Q: What surface of the target does this binder cover?

A: Mainly the faces of two helices, with neighbouring loops and strands, on ribosome hibernation promoting factor from Gammaproteobacteria.

Q: The target sequence is: MQLALSGHHVDITDSLREYTTTKFNKIKRHFDKVIDVHVILSVEKLEQKAEATIQLNGTRIFAEDTQENMYAAIDTLVDKLDRQVVKHKEKTSSHR

The starting 63-residue minibinder is: SSMSEEEQRKFYENNLKYMSRLYERHKREGKREKGGEEEEEILKRILKMPQREYEEFLRRLRQ

The two are predicted to dock like this:
Amino acid sequence: MQLALSGHHVDITDSLREYTTTKFNKIKRHFDKVIDVHVILSVEKLEQKAEATIQLNGTRIFAEDTQENMYAAIDTLVDKLDRQVVKHKEKTSSHR
Amino acid sequence: SSMSEEEQRKFYENNLKYMSRLYERHKREGKREKGGEEEEEILKRILKMPQREYEEFLRRLRQ
């Protein structure tokens, strides 16, 4: 799994990088067919937004969340993506 | 950086407040699950990093 992390109007600090990496590694444990993860963290007028795209084999999953703090946005974003990964996994298992 | 001084201050303050609450919640819940101790150590380390970053920001403002 490769994770690319970018900041728009916000400096990606060591703490943000560590937290993001840690949270997305939990998704990888859930679904080992994750190819690429692209995460964008952005700040605009005190709104802190986290968005990400997960590339799976043959499909792409996207989610985003905006909060008053970046760590909350990352947490909710990961929850949304995890739910989508689970749904994808169940769908694939049913088609077997 | 692209944020104003006031925006940076609120950014750090809001993030530290959230991380403190998350850490306290994790302490109550994390010890009941497998891997809770390892995750607790990671969160504890990460919580210290934003605090250090904020203190450095404040030091810079005083200069």

How certain are the effects of changing the binder?

A: The structures and binding effects are all computed, not measured, and may be mistaken.

Q: E39V/E53R: keep or toss, binding-wise?

A: Toss; predicted binding worsens, and the design cannot be placed reliably. Binder Glu39 has no stable contact, but Glu53, also in helix 2, rests on target Thr13 and hydrogen-bonds to Ser15. Arginine may be a poor replacement for that hydrogen-bond acceptor.

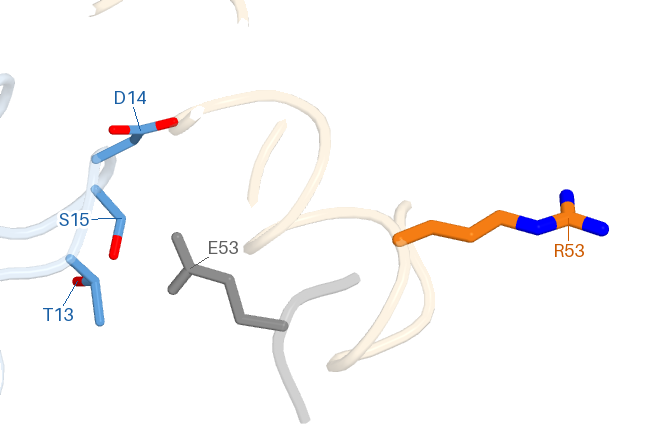
E53R is overlaid on the earlier pose, with the old side chain gray, the new one orange, and target Thr13, Asp14 and Ser15 blue. Throughout, dashed lines are the polar contacts of just the one model drawn; only those that persist from model to model count as bonds in the text.

Q: Is binding impaired by S2D/K10H/P50L?

A: Not at all; it's predicted to be greatly enhanced, and this design becomes the incumbent. Binder Pro50 lies against target Ser15, whereas Leu50 reaches target Tyr71, plausibly burying more nonpolar surface. In helix 1, binder His10 settles against target Leu46, which lysine only grazes. Binder Asp2 gives up serine's contacts with target His9. No substitution can be credited alone.

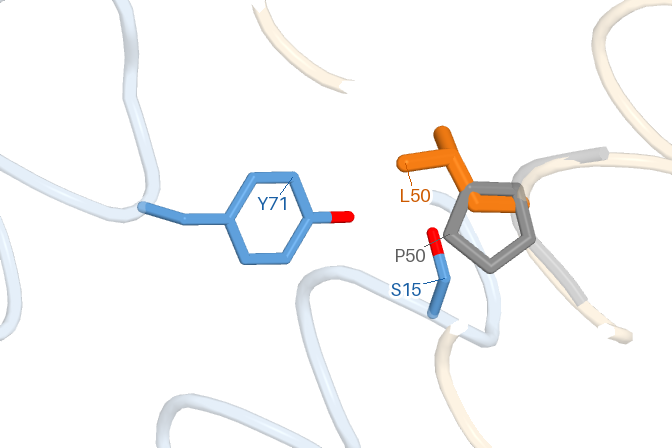
P50L is shown with target Ser15 and Tyr71.

Q: Does D2S/E7I/I46L impair binding to the target?

A: Yes, modelled binding is severely impaired. Binder Ser2 regains a hydrogen bond to target His9, binder Ile7 meets target Lys45, and binder Leu46 adds target Ser15 to isoleucine's partners, Glu18 and Tyr19. Binder Met49 loses target Glu18, but the contacts hardly explain such a drop.

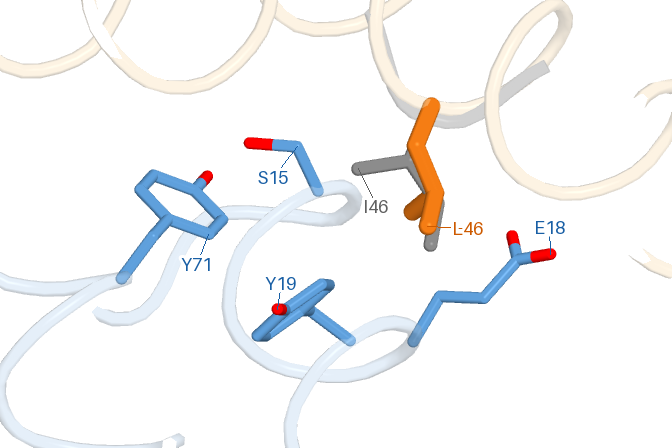
I46L is shown with target Ser15, Glu18, Tyr19 and Tyr71.

Q: Does binding rise after Y18K/R45Y?

A: No, it's predicted to fall sharply. Binder Tyr18, in helix 1, covers target Asn69, Tyr71 and Ala72 and hydrogen-bonds to Asp75; lysine retains only Asn69. Binder Tyr45 touches target Glu18 but cannot replace arginine's salt bridge. Either loss could matter.

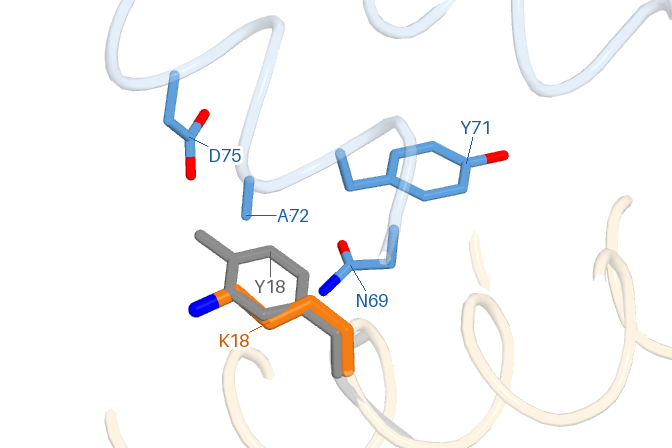
Y18K is shown with target Asn69, Tyr71, Ala72 and Asp75.

Q: F11S/Y18E/M49F: keep or toss?

A: Toss; computed binding is far worse, with no dependable pose. Binder Phe11 nestles among target Val10, Val43, Gln48 and Met70, a largely nonpolar patch that serine probably cannot fill. Binder Glu18 might also repel target Asp75, and binder Phe49 might crowd target Asp14 and Ser15.

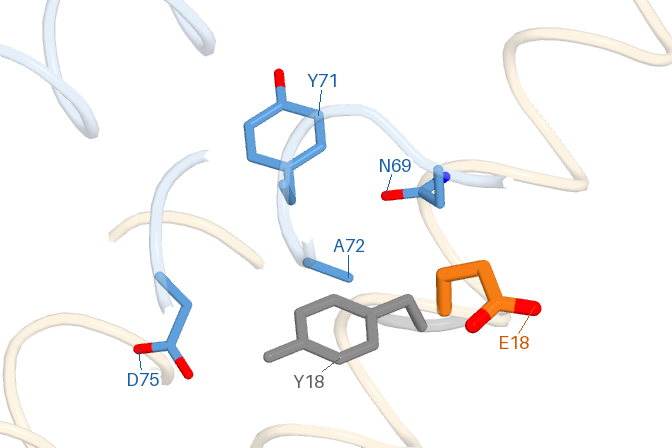
Y18E is shown with target Asn69, Tyr71, Ala72 and Asp75.

Q: Is binding impaired by S1H/N15S/E39D?

A: No, it's predicted to be preserved, and the incumbent stays. Binder Ser15 still touches target Tyr71 but loses asparagine's hydrogen bonds to target Gln48 and the Met70 backbone. Shorter binder Asp39 loses a salt bridge to target Lys26. A new backbone hydrogen bond from binder His1 to target His9 may partly compensate.

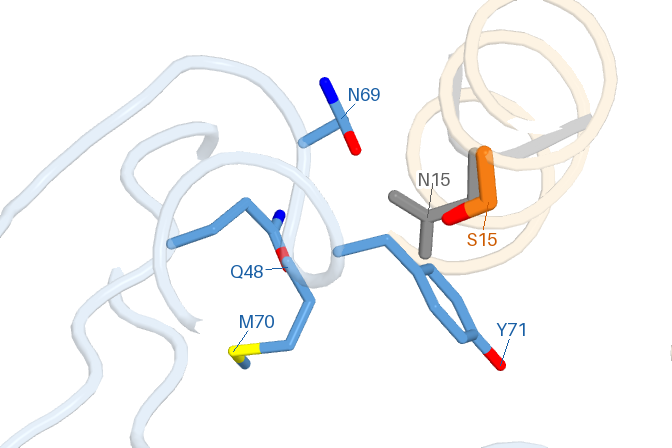
N15S is shown with target Gln48, Asn69, Met70 and Tyr71.

Q: Does E7Y/F11K/E53N impair binding?

A: Yes, predicted binding is badly impaired. Binder Lys11 abandons the nonpolar patch, where a charge would be costly to bury, and binder Asn53 loses glutamate's hydrogen bonds to target Thr13, Asp14 and Ser15. Binder Tyr7 gains target Leu46 and Gln48, apparently too little in return.

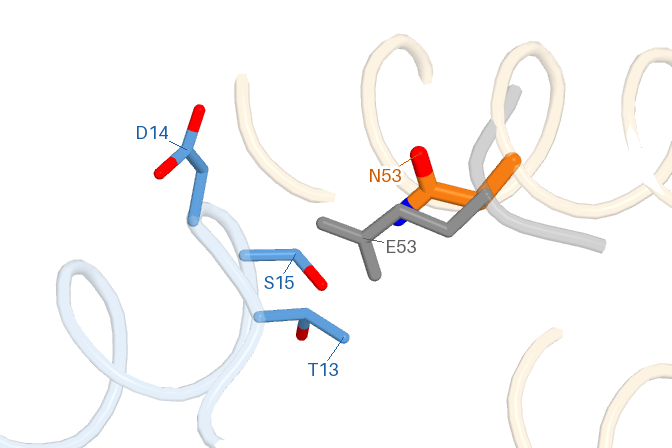
E53N is shown with target Thr13, Asp14 and Ser15.

Q: Does binding rise after Y18H/I46E?

A: No, it falls steeply in the model. Binder His18 keeps tyrosine's packing but not its bond to target Asp75. Binder Glu46 puts a negative charge beside target Glu18, in place of a nonpolar side chain, so repulsion probably contributes.

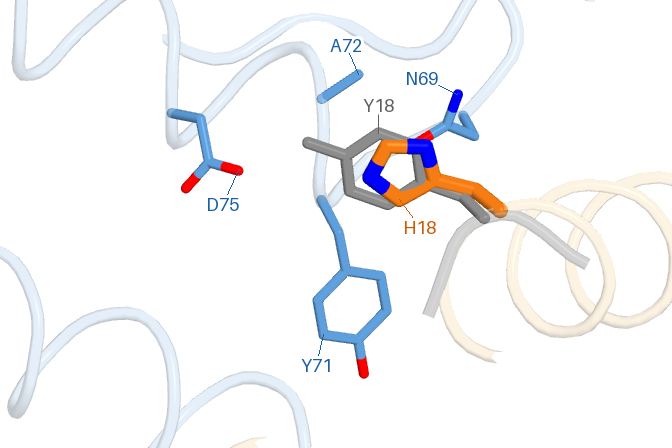
Y18H is shown with target Asn69, Tyr71, Ala72 and Asp75.

Q: N15E/Y18L/I46M: keep or toss?

A: Toss; expected binding worsens greatly. Binder Asn15 and Tyr18, both hydrogen-bonding around target Tyr71, are replaced together with binder Ile46. Without a trustworthy pose, the cause remains unclear.

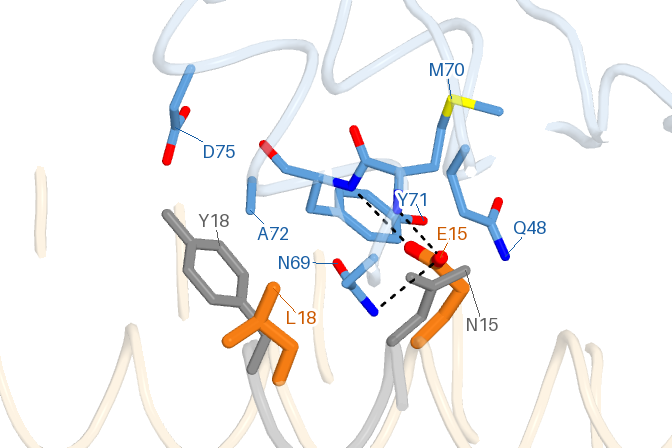
N15E/Y18L is shown with target Gln48, Met70, Tyr71 and Asp75.

Q: Is binding impaired by S1D/Y18G/E39R?

A: No, computed binding is roughly preserved, and the incumbent stays. Yet binder Gly18 merely brushes target Asn69, and binder Arg39 faces the like charges of target Lys23 and Lys26. Binder Asp1 gains a backbone bond to target His9 and binder Leu22 meets target Tyr19, but this scarcely explains the tolerance. Binder Tyr18 seems dispensable in this combination.

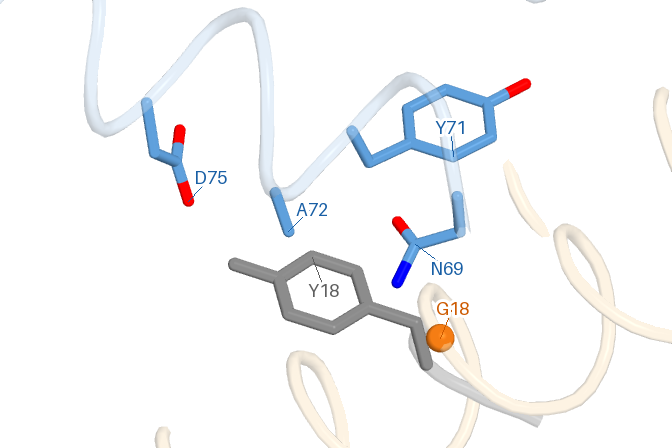
Y18G is shown with target Asn69, Tyr71, Ala72 and Asp75.

Q: Does N14V/I46V impair binding?

A: No, it improves predicted binding, giving a new incumbent. Binder Val14 trades asparagine's hydrogen bond to the target Glu68 backbone for packing against Asn69. Binder Val46 keeps target Glu18 and Tyr19 and adds Tyr71, while binder Glu39 gains a salt bridge to target Lys23. Valine, smaller than isoleucine, may let the helices sit more snugly, though either substitution could be responsible.

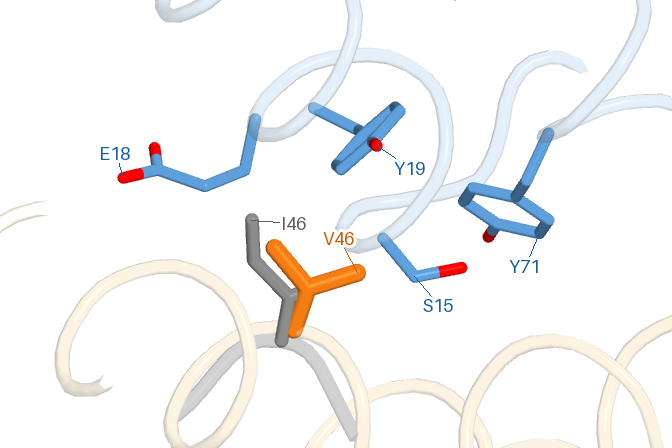
I46V is shown with target Ser15, Glu18, Tyr19 and Tyr71.

Q: Does binding rise after N15Y/Y18L/L43Y?

A: No, it's expected to fall a long way. Binder Tyr15 loses the hydrogen bonds to the target backbone, binder Leu18 retains only target Asn69, and binder Phe11 slips off target Val10 and Met70. Added bulk may disturb the fit, despite a new hydrogen bond from binder Tyr43 to target Lys23.

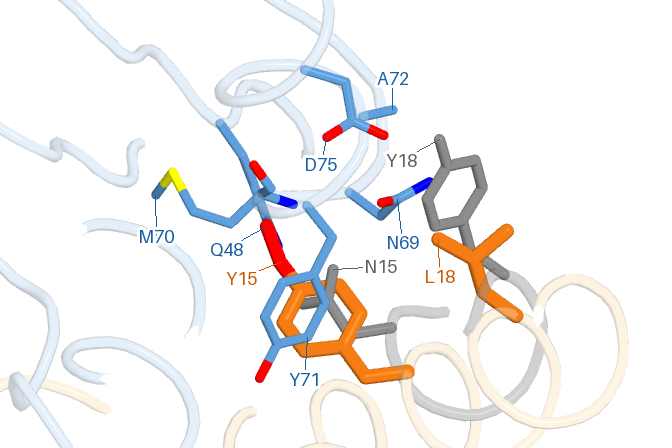
N15Y/Y18L is shown with target Gln48, Asn69, Met70 and Tyr71.

Q: F11Y/M49L/E56R: keep or toss?

A: Either. Predicted binding is essentially unaffected, so the incumbent stays. Binder Tyr11 holds phenylalanine's partners except target Met70, binder Leu49 covers target Asp14, Ser15 and Glu18 as methionine does, and binder position 56 makes no lasting contact either way.

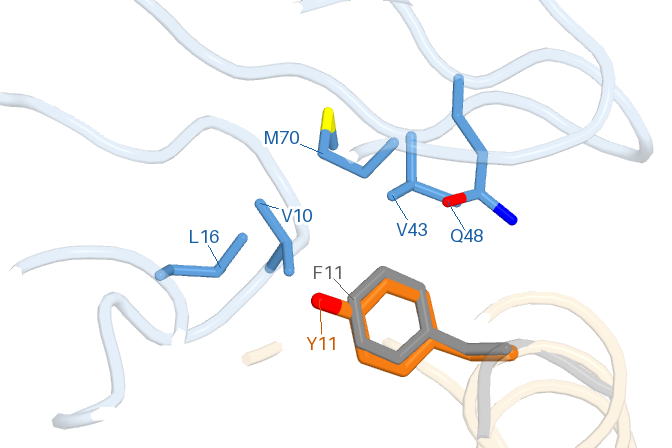
F11Y is shown with target Val10, Val43, Gln48 and Met70.

Q: Is binding impaired by F11Y/M49L alone?

A: No, it's preserved in the model, and the incumbent remains. The contacts are similar, although binder Leu49 no longer reaches target Glu18. The comparison suggests that E56R matters little.

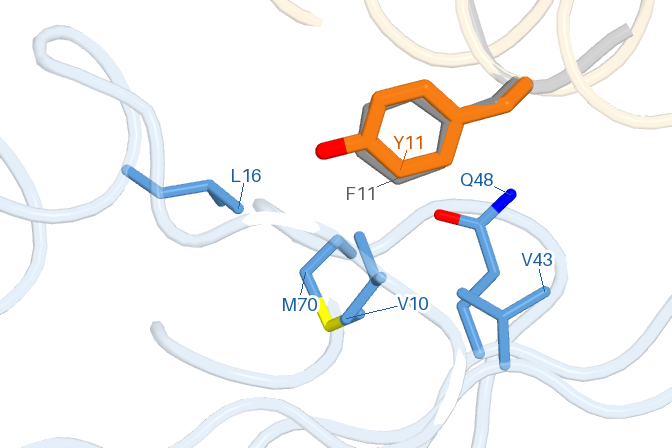
F11Y is shown with target Val10, Leu16, Val43, Gln48 and Met70.

Q: Does Q8E/K31R impair binding?

A: No; computed binding is left intact, and the incumbent stands. Neither binder position, 8 in helix 1 or 31 in a loop, engages the target steadily before or after.

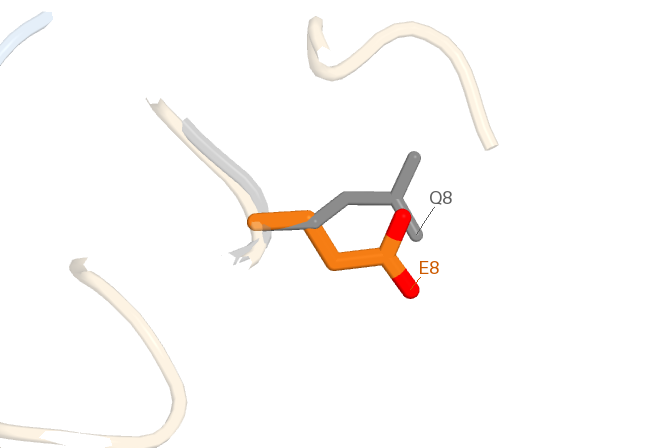
Q8E is shown with no target residue near enough to draw.

Q: Does binding rise after V14L/N15R?

A: No, it's predicted to fall. Binder Leu14 touches target Glu68 instead of Asn69. Binder Arg15 keeps the hydrogen bond to target Gln48 but loses those to the Met70 and Tyr71 backbone, perhaps because it is too long for the site.

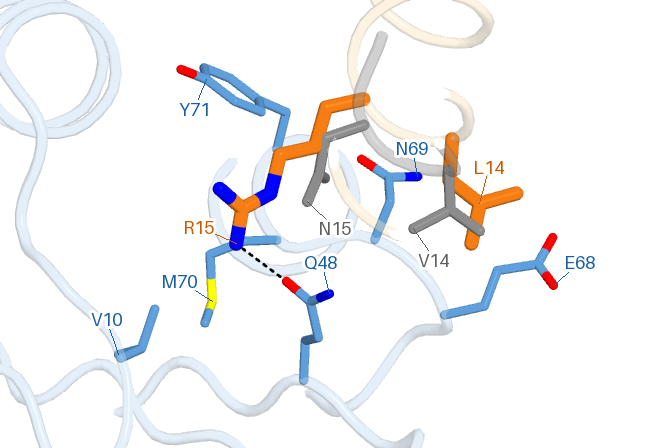
V14L/N15R is shown with target Gln48, Glu68, Asn69, Met70 and Tyr71.

Q: V14T/N15M: keep or toss?

A: Toss; modelled binding is much worse. Binder Thr14 only skims the target, and binder Met15 touches target Tyr71 with none of asparagine's hydrogen bonds. Since the earlier design with serine tolerates losing such bonds, methionine's size or the loss of valine's packing may also count.

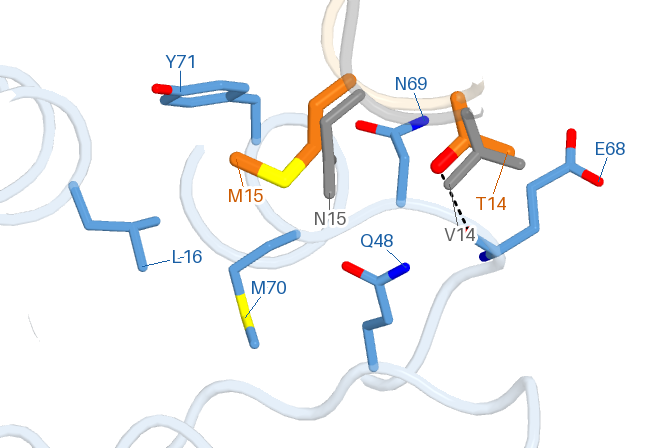
V14T/N15M is shown with target Gln48, Glu68, Asn69, Met70 and Tyr71.

Q: Is binding impaired by E39Q/V46F/L50Y?

A: Yes, heavily, according to the prediction. Neutral binder Gln39 loses the salt bridges to target Lys23 and Lys26, and binder Glu38 loses its bridge to target Arg29. Bulky binder Phe46 exchanges target Tyr71 for Thr22, while binder Tyr50 stays against target Tyr71. Lost charge pairing and crowding are both plausible causes.

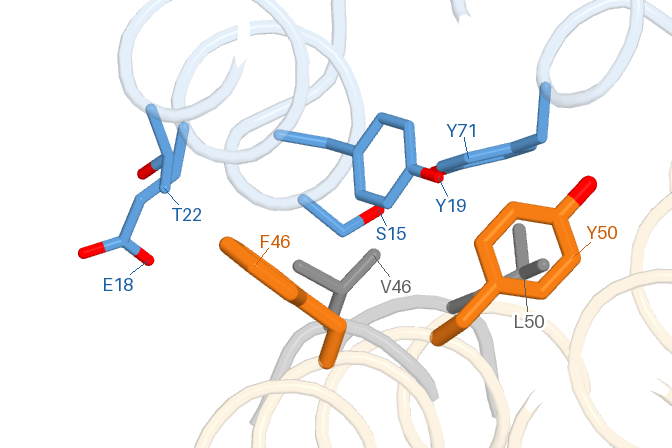
V46F/L50Y is shown with target Glu18, Tyr19, Thr22 and Tyr71.

Q: Which design is best overall?

A: The one carrying S2D/K10H/N14V/I46V/P50L, which has a confidently modelled interface and is predicted to bind far better than the start: SDMSEEEQRHFYEVNLKYMSRLYERHKREGKREKGGEEEEEILKRVLKMLQREYEEFLRRLRQ

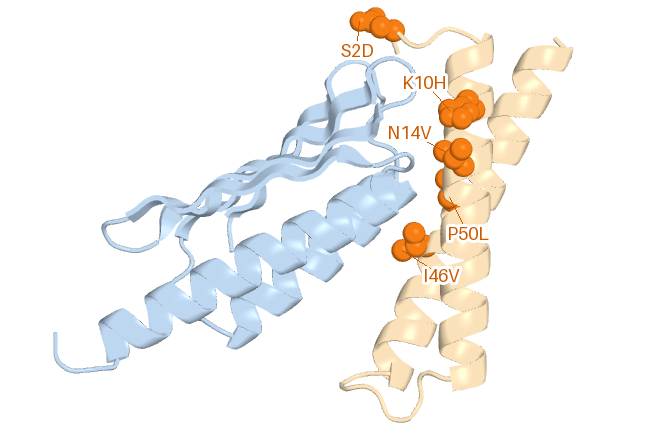
The final complex has the target pale blue, the binder pale orange, and side chains that differ from the start as orange spheres.

Q: What does this target want from a binder?

A: The substitutions come in groups, so individual roles are inferred. In binder helix 1, the predictions favor an aromatic ring at 11 for the target's Val10/Val43 patch, valine at 14, and a small polar residue at 15, where asparagine bonds to the target backbone. Tyrosine at 18 fits well, though one design manages with glycine.

In helix 2, they favor compact valine at 46 and leucine at 50, both against target Tyr71, with methionine or leucine at 49. Around that core, binder Glu53 bonds to target Thr13 and Ser15, binder Arg45 pairs with target Glu18, and binder Glu39, which is sometimes replaceable, pairs with the target's lysines.

The predictions argue against small or charged residues at binder position 11, long or bulky ones at 15, acidic or bulky ones at 46, and giving up the glutamate at 53.